# Nanobody recognition of a Fulvivirga response regulator

The target was a response regulator from Fulvivirga, or possibly one domain of it. Such proteins typically relay signals in bacterial two-component systems.

Target sequence: MKDTPLILLVEDDDIDAFIVHTMLLKFCGNCNIIRLKNGAEATDYFKNNTNQRPSIVLLDLIMPRMDGKEFLSEMQKDGELSKLPIVILSSSSSFCDMQECEDKGVLKYFVKPLTPDISKEIIHLASVA

Starting nanobody (VHH) sequence: QVQLQESGGGLVQAGGSLRLSCAASGSVSSIDFAGWYRQAPGKLRELVAAIGEGGGTYYADSVKGRFTISRDNAKNTVYLQMNSLKAEDTAVYYCNAQVKVGGYHYNYWGQGTQVTVSS

Computed backbone of the complex, before any changes:
């Protein structure tokens, strides 16, 4: 039996969020996907939902109001949040960004655009976490 | 506690129009974003139209120019105006929305409403 995974999407662009949400739902029609616009909303989510941890956090590194790298660093400082499986979905293909995220222990780094193959892999990662 | 209640479906002749509504009931303070999906027998559920908190919209190619999504924030309701309906639009239509309740974000599906377009 498969539990309904909870995917926490941190993405400040409504259009990108719609694309990600829709693509993931094509391959997991009953997945719980909660979109948060920025790090502040994500921080509030974690403060207020200590009993319901996401299966993964899907994070866009490139956000106009908040650097996704800053958010990732803040998560690393918290003992409980540092344990959350983080998956990056970013427009950056920079080796430096990929290496920095790898050094911080992210589970996987994907480069936009979101394809069916990437979507299936994200759903798989959420299912086994 | 929170329910998304769809209405406005039914039987209509090809070329006709229907207006679907999706109202968020319960202690909902706002709708973050919402979309209409549809599923025909034997097919995967597909996104038809979506609207974001800032008013940005998305439409599937098969409905562009014929369907319009809109929202009424005071009523916590999302609408899908469907014009120039075709037999291929026949499906169960589902509303999906992320809503805010007491400072928390939740995602819900409606139960679905049948749209049948007769030739």
């Amino acid at each position: 039996m498969k539990d309904t995974p909870l995917i926490l999407l941190v993405e400040d662009d409504d259009i990108d969020a719609f694309i990600v949400h829709t693509m993931l739902l094509k391959f997991c029609g009953n997945c719980n996907i909660i979109r948060l616009k920025n790090g502040a909303e994500a921080t509030d989510y974690f403060k207020n939902n200590t009993n319901q941890r996401p299966s993964i956090v899907l994070l866009d590194l490139i956000m106009p109001r908040m650097d996704g790298k800053e958010f990732l660093s803040e998560m690393q400082k918290d003992g409980e949040l540092s344990k959350l499986p983080i998956v990056i979905l970013s427009s950056s293909s920079s080796f430096c960004d990929m290496q920095e995220c790898e050094d911080k222990g992210v589970l996987k780094y994907f480069v936009k655009p979101l394809t069916p193959d990437i979507s299936k892999e994200i759903i798989h990662l959420a299912s086994v976490a | 506690q929170v329910q998304l209640q769809e209405s406005g479906g039914g039987l209509v002749q090809a070329g006709g129009s229907l207006r679907l509504s999706c109202a968020a009931s319960g202690s909902v303070s706002s709708i973050d974003f919402a979309g209409w999906y549809r599923q025909a027998p034997g097919k995967l559920r597909e996104l038809v139209a979506a609207i974001g908190e800032g008013g940005g919209t998305y439409y599937a190619d098969s409905v562009k120019g014929r369907f319009t999504i809109s929202r009424d924030n005071a009523k916590n309701t999302v609408y899908l105006q469907m014009n120039s309906l075709k037999a291929e639009d026949t499906a169960v239509y589902y509303c999906n929305a992320q809503v805010k309740v007491g400072g928390y974000h939740y995602n819900y599906w409606g139960q679905g409403t049948q749209v049948t377009v007769s030739s």

The site comprised a helical face of the target from Asp14 to Lys26, a strand from Ile33 to Leu36, the helical residues Glu41 and Tyr45, and nearby loops. Numbering is sequential along each chain and follows no antibody scheme. All structures and outcomes were computed, and none was measured in an assay. The starting nanobody had no reliably predicted binding position.

1. The K100R change, in CDR3, seemed to hurt predicted binding. It kept the positive charge but replaced an amine with a broader guanidinium group. Neither version settled reliably on the target, so no contact could explain the decline, and the starting design was kept.

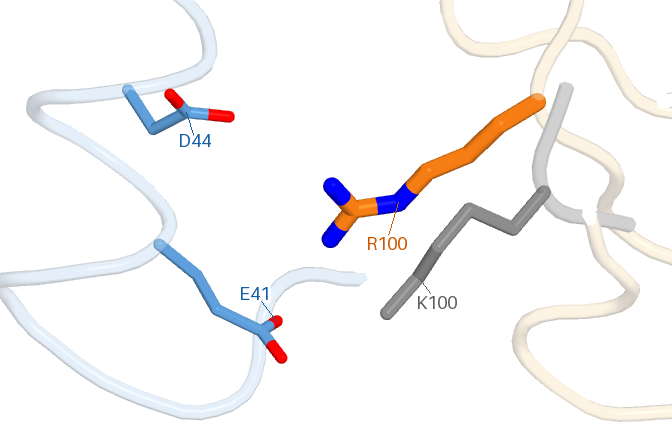
K100R near target Glu41 and Asp44, with the old side chain gray, the new one orange and the target's residues blue, as in all the close-ups. Each close-up shows one of several predicted models, with close polar atoms joined by dashes; the discussion ignores those that don't recur across predictions.

2. The modeled complex suggested that Y58E + Q98F loosened binding relative to the starting design. The pair exchanged an aromatic ring for an acid in CDR2 and an amide for a ring in CDR3. The binder's placement remained uncertain, leaving the result unexplained, and the pair was dropped.

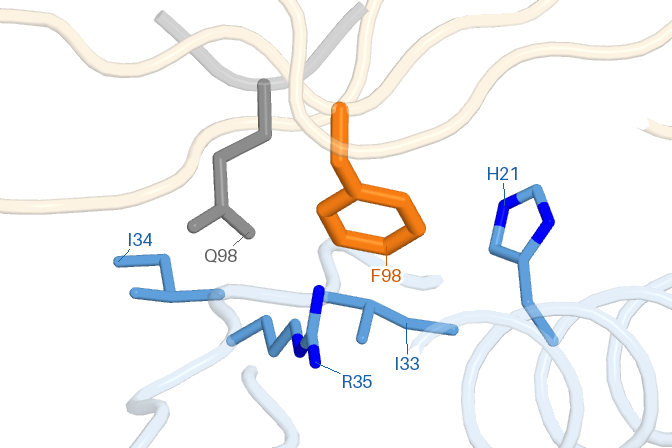
Q98F with target His21, Ile33, Ile34 and Arg35.

3. For the G56L + K100R + H105D variant, predicted binding was better, and a well-defined complex appeared. Leu56 in CDR2 rested against target Ile15. In CDR3, Arg100 formed a salt bridge with target Glu41, although it lay near the like-charged Lys37. Asp105 packed against target Arg35 and hydrogen-bonded to it backbone to backbone, as at the edge of a sheet. K100R alone had not helped, but no single substitution could be credited. This became the best design so far.

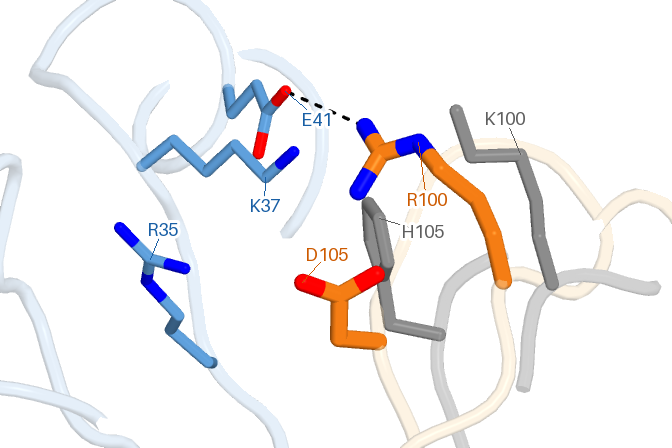
H105D and K100R with target Arg35, Lys37 and Glu41, the old binder superimposed on the new pose.

4. F33L, in CDR1, was predicted to make the nanobody bind worse than the best design so far. Its Phe33 had lain against Ala17, Phe18 and His21 on the target helix, and with leucine the complex lost its definition. The flat ring may have fitted that surface better, and it was retained.

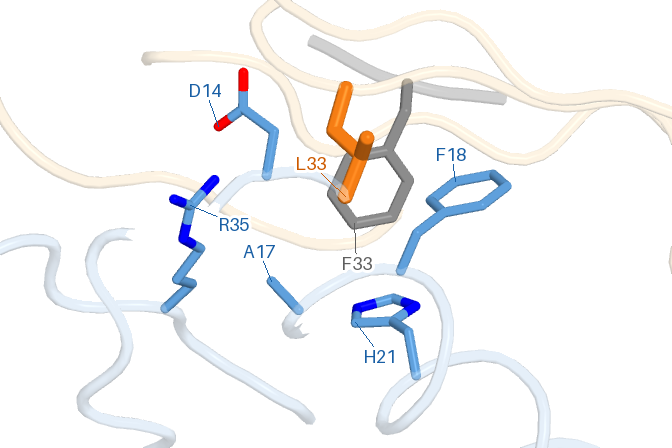
F33L with target Asp14, Ala17, Phe18, His21 and Arg35.

5. Bearing the F33I substitution, the binder had about the same predicted strength. Its Ile33 still reached target Phe18 and His21 but missed Ala17, and framework Leu47 lost contact with target Thr22. A ring was therefore not essential here. Since isoleucine and leucine are isomers, shape probably mattered more than size, though the contacts did not show how. The binder kept Phe33.

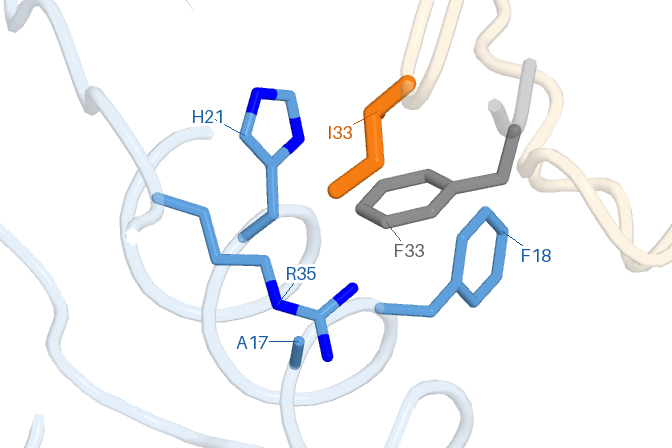
F33I with target Ala17, Phe18, His21 and Arg35.

6. Carrying Y58Q + Y104M + D105R + N107Q, the binder was predicted to perform much like the best design so far. Gln58 kept the tyrosine's contact with target Phe18 and added a hydrogen bond to Thr22. In CDR3, Tyr104 had packed on target Leu36 and Tyr45 and hydrogen-bonded to Asp44 and the Tyr45 backbone, whereas methionine lay against Asn48 and Asn49. Arg105 gave up the backbone pairing with target Arg35 and took over the Glu41 salt bridge from the binder's Arg100. Gln107 left target His21 but still bonded to the Ile33 backbone. Gains and losses apparently balanced, and the set was not adopted.

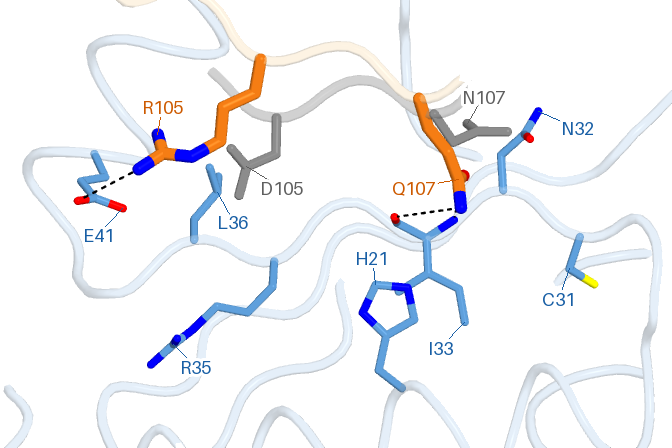
N107Q and D105R with target His21, Cys31, Asn32, Ile33, Arg35, Leu36 and Glu41, the old binder superimposed on the new pose.

7. The Q98F change seemed to help predicted binding. Glutamine had packed only on target His21, while the ring also reached Ile33 and Arg35, spanning helix and strand. Framework Tyr37 gained hydrogen bonds to target His21 and Thr22. Covering this junction with a nonpolar side chain plausibly explained the gain. The same substitution had been part of the weaker variant in trial 2, with a different partner and no settled interface. This time it was carried forward.

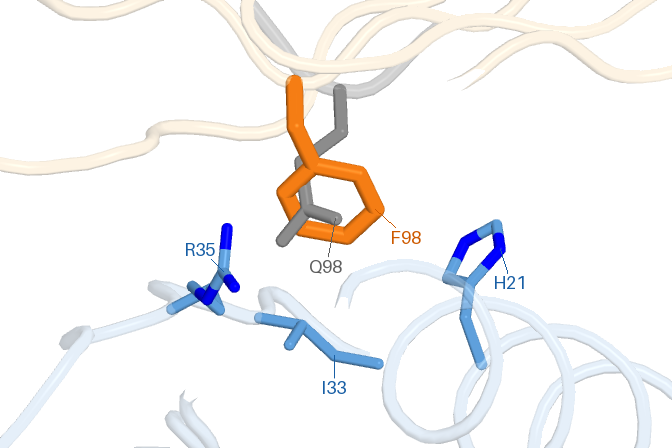
Q98F with target His21, Ile33 and Arg35.

8. In the modeled complex, G52A + G103D + N107D loosened binding relative to the best design so far. Where glycine had grazed target Asp14, Ala52 in CDR2 packed on Phe18. Asp107 hydrogen-bonded to target His21, which asparagine had only brushed. However, Asp103 in CDR3 put a negative charge beside target Asp44, and the binder's Asp32 lost its salt bridge to target Lys37. Repulsion may have outweighed the new contacts, and the set was discarded.

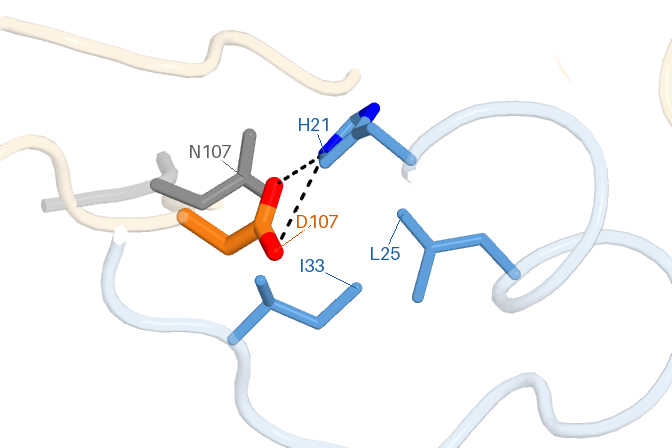
N107D with target His21, Leu25 and Ile33.

9. For the N96S + Y104N variant, predicted binding was far worse, and no dependable complex emerged. Asn96 in CDR3 had made only a glancing contact with target His21, whereas Tyr104 had packed and hydrogen-bonded around target Leu36, Asp44 and Tyr45. Shortening the tyrosine was the likelier cause, since the long, nonpolar methionine had been tolerated in trial 6, but neither substitution was tested alone. Both were dropped.

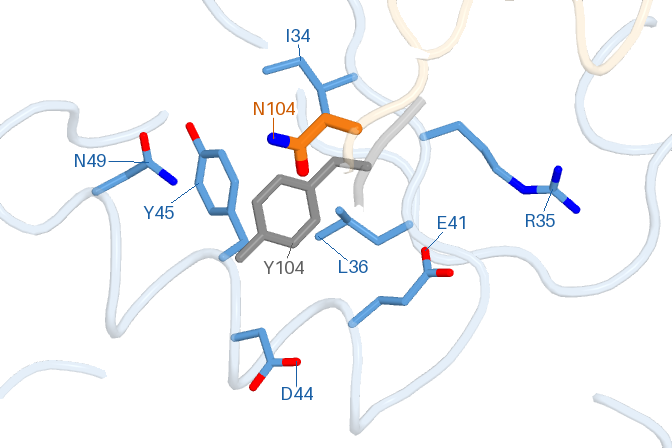
Y104N with target Ile34, Arg35, Leu36, Glu41, Asp44, Tyr45 and Asn49.

10. N96D + N107D was predicted to make the nanobody bind worse. Each aspartate hydrogen-bonded to target His21, which the asparagines had scarcely touched. Meanwhile, framework Tyr37 lost its own bond to that histidine and its packing on target Leu25. Crowding acids around one imidazole may have displaced useful contacts while adding a cost for burying charge. The pair was not kept.

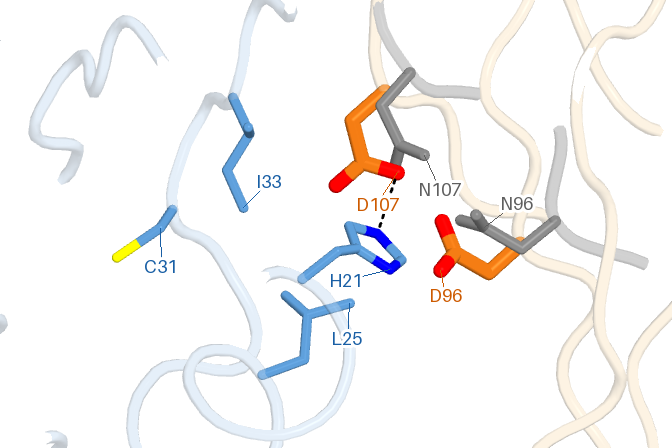
N107D and N96D with target His21, Leu25, Cys31 and Ile33.

11. Bearing F33K + F98L, the binder was predicted to hold the target less strongly. Its Lys33 kept contact with target Phe18 and hydrogen-bonded to His21 and Thr22, but abandoned the ring's contacts with Asp14, Ala17 and Arg35. Framework Tyr37 lost its bonds to the same histidine and threonine. Leu98 reached only target His21. A charged side chain may have suited the helical face poorly, though the two effects could not be separated. Both phenylalanines stayed.

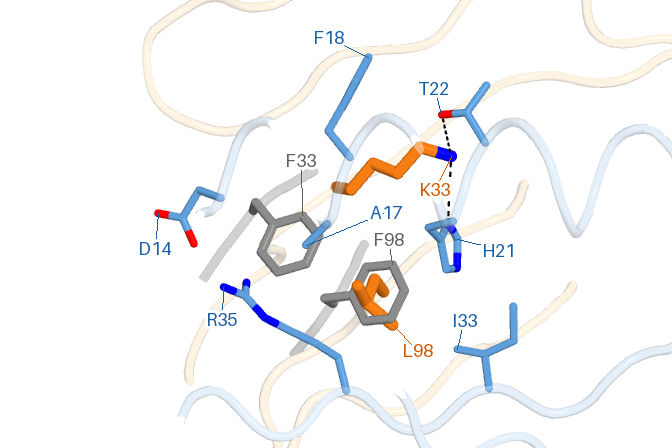
F33K and F98L with target Asp14, Ala17, Phe18, His21, Thr22, Ile33 and Arg35.

12. Carrying Y58E + N107D, the binder was predicted to bind better than the best design so far. Tyr58 had made no consistent contact, while glutamate lay against target Thr22 and formed a salt bridge with Lys26. Asp107 again bonded to target His21, and Tyr37 of the binder lost its bond there. Binder Asp32 also paired with target Arg35. Both substitutions had appeared in weaker variants, so their value probably depended on context. Here Asp107 came without another new acid in CDR3, and Glu58 found a complementary charge. Both were carried forward.

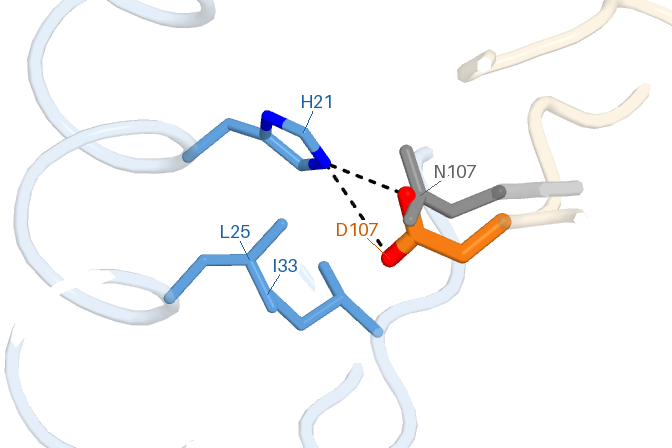
N107D with target His21, Leu25 and Ile33.

13. The F33G + F98Y + Y104F + D107E changes seemed to hurt predicted binding severely, leaving no trustworthy placement. Gly33 removed the binder's ring from the target helix, and Tyr98 added a hydroxyl at the junction of helix and strand. Phe104 lacked the hydroxyl available for bonding near target Asp44, and Glu107 lengthened the acid that met target His21. With so many contact positions altered together, the loss could not be assigned, and none was kept.

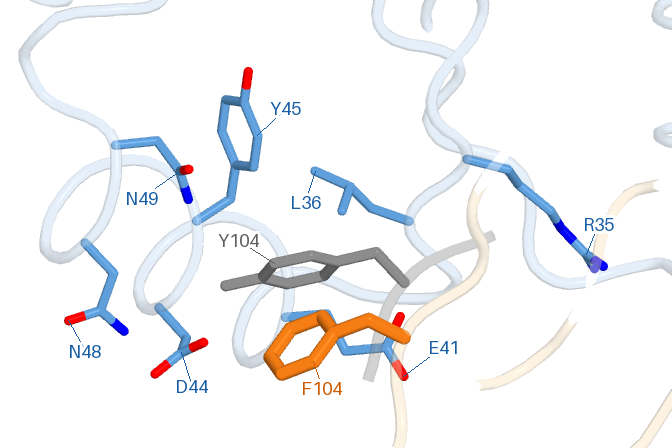
Y104F with target Arg35, Leu36, Glu41, Asp44, Tyr45, Asn48 and Asn49, the variant superimposed on the earlier design's pose.

14. The modeled complex suggested that D32E + G52A + G54S + Y106V tightened binding. In CDR1, the longer Glu32 paired with target Lys37 in place of Arg35, despite lying near Asp14. Ala52 turned a faint contact with target Phe18 into steady packing, while position 54 in CDR2 stayed unengaged. Val106 in CDR3 kept the tyrosine's contact with target Ile34. Binder Tyr104 shifted from target Leu36 to Ile34 and lost hydrogen bonds to Asp44 and Tyr45, so those bonds appeared dispensable. Closer nonpolar packing may have contributed, but no substitution was isolated. The set was adopted.

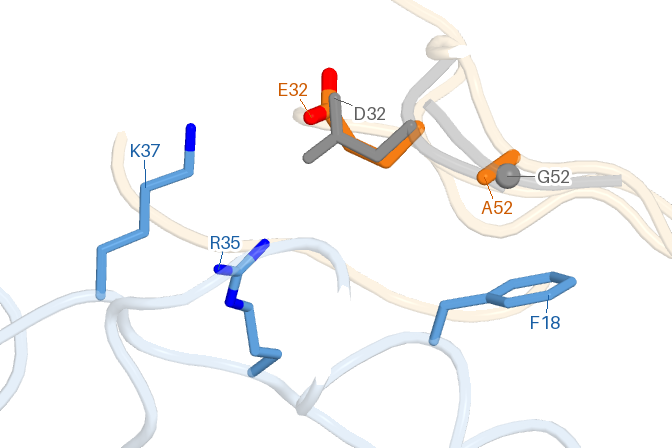
D32E and G52A with target Phe18, Arg35 and Lys37.

15. For the F98Y variant, predicted binding was worse. Tyrosine kept the packing on target His21, Ile33 and Arg35 and added hydrogen bonds to the strand's backbone at Ile33 and Arg35. The contacts alone did not explain the decline, although the new bonds may not have repaid the cost of stripping water from the hydroxyl. Phe98 was retained.

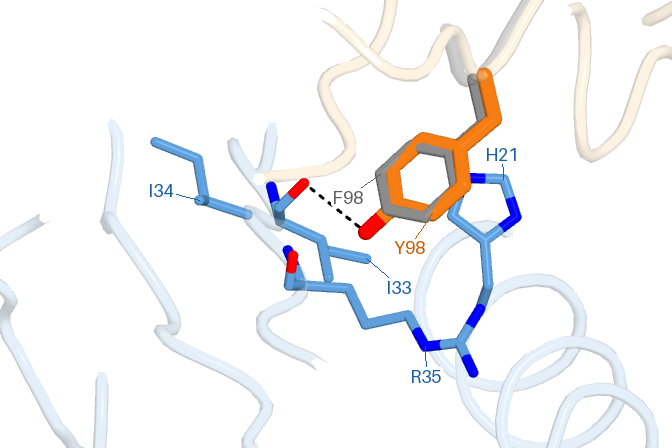
F98Y with target His21, Ile33, Ile34 and Arg35.

16. F98L was predicted to leave binding about unchanged. Leucine packed only on target His21, but binder Tyr104 regained target Leu36 and bonded to Asn49, while Asp107 paired its backbone with that of target Ile33. These adjustments may have offset the smaller side chain. Position 98 thus appeared to favor nonpolar character without requiring a ring, which made Lys33 the likelier liability in trial 11. The substitution was not adopted.

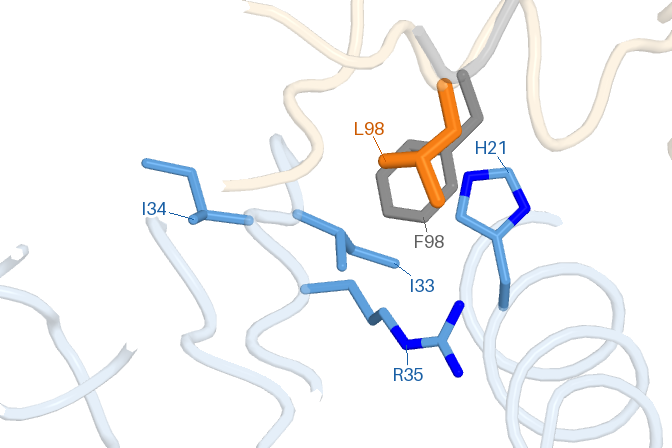
F98L with target His21, Ile33, Ile34 and Arg35.

The best design overall came from trial 14 and carried D32E + G52A + G54S + G56L + Y58E + Q98F + K100R + H105D + Y106V + N107D. It had a confidently modeled interface and was predicted to bind far better than the starting nanobody.

Final sequence: QVQLQESGGGLVQAGGSLRLSCAASGSVSSIEFAGWYRQAPGKLRELVAAIAESGLTEYADSVKGRFTISRDNAKNTVYLQMNSLKAEDTAVYYCNAFVRVGGYDVDYWGQGTQVTVSS

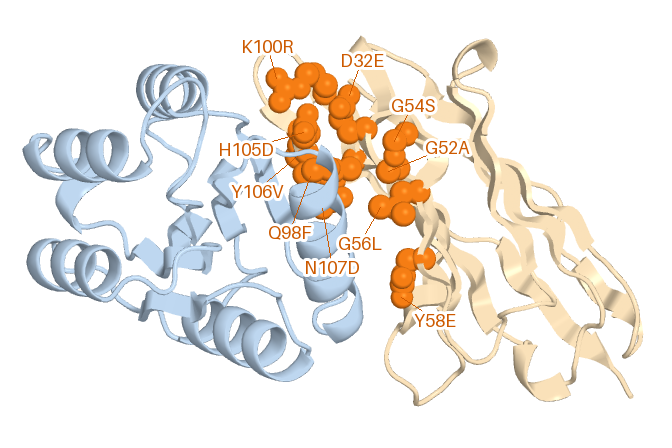
The whole final complex, with the target pale blue, the binder pale orange and the side chains that differ from the start shown as orange spheres.

For this target, the predictions favored nonpolar cover over the helical face. Binder Phe33, Ala50, Ala52 and Leu56 gathered around target Phe18, while framework Tyr37 and Trp109 covered target Leu25. Binder position 33 accepted phenylalanine or isoleucine, but not leucine. Position 98, beside target His21, did best with phenylalanine or leucine, and this preference was supported by single substitutions.

Along the target strand, the favored design paired the backbone of binder Asp105 with Arg35 and packed Tyr104 and Val106 on Ile34, with Tyr104 also reaching target Tyr45. Polar partners completed the interface, with binder Arg100 meeting target Glu41, Glu32 meeting Lys37, Asp105 meeting the Arg35 side chain and Asp107 meeting His21. Binder Glu58 ended up against target Phe18 and Thr22, without its earlier salt bridge. All these substitutions arrived in groups, so their individual worth was less certain.

The predictions disfavored a hydroxyl on the ring at binder position 98. On the weaker evidence of combined substitutions, they also argued against lysine or glycine at 33, a short polar residue at 104, an acid at 103 beside target Asp44, and acids at both 96 and 107. Extra hydrogen bonds were not in themselves a sign of better predicted binding.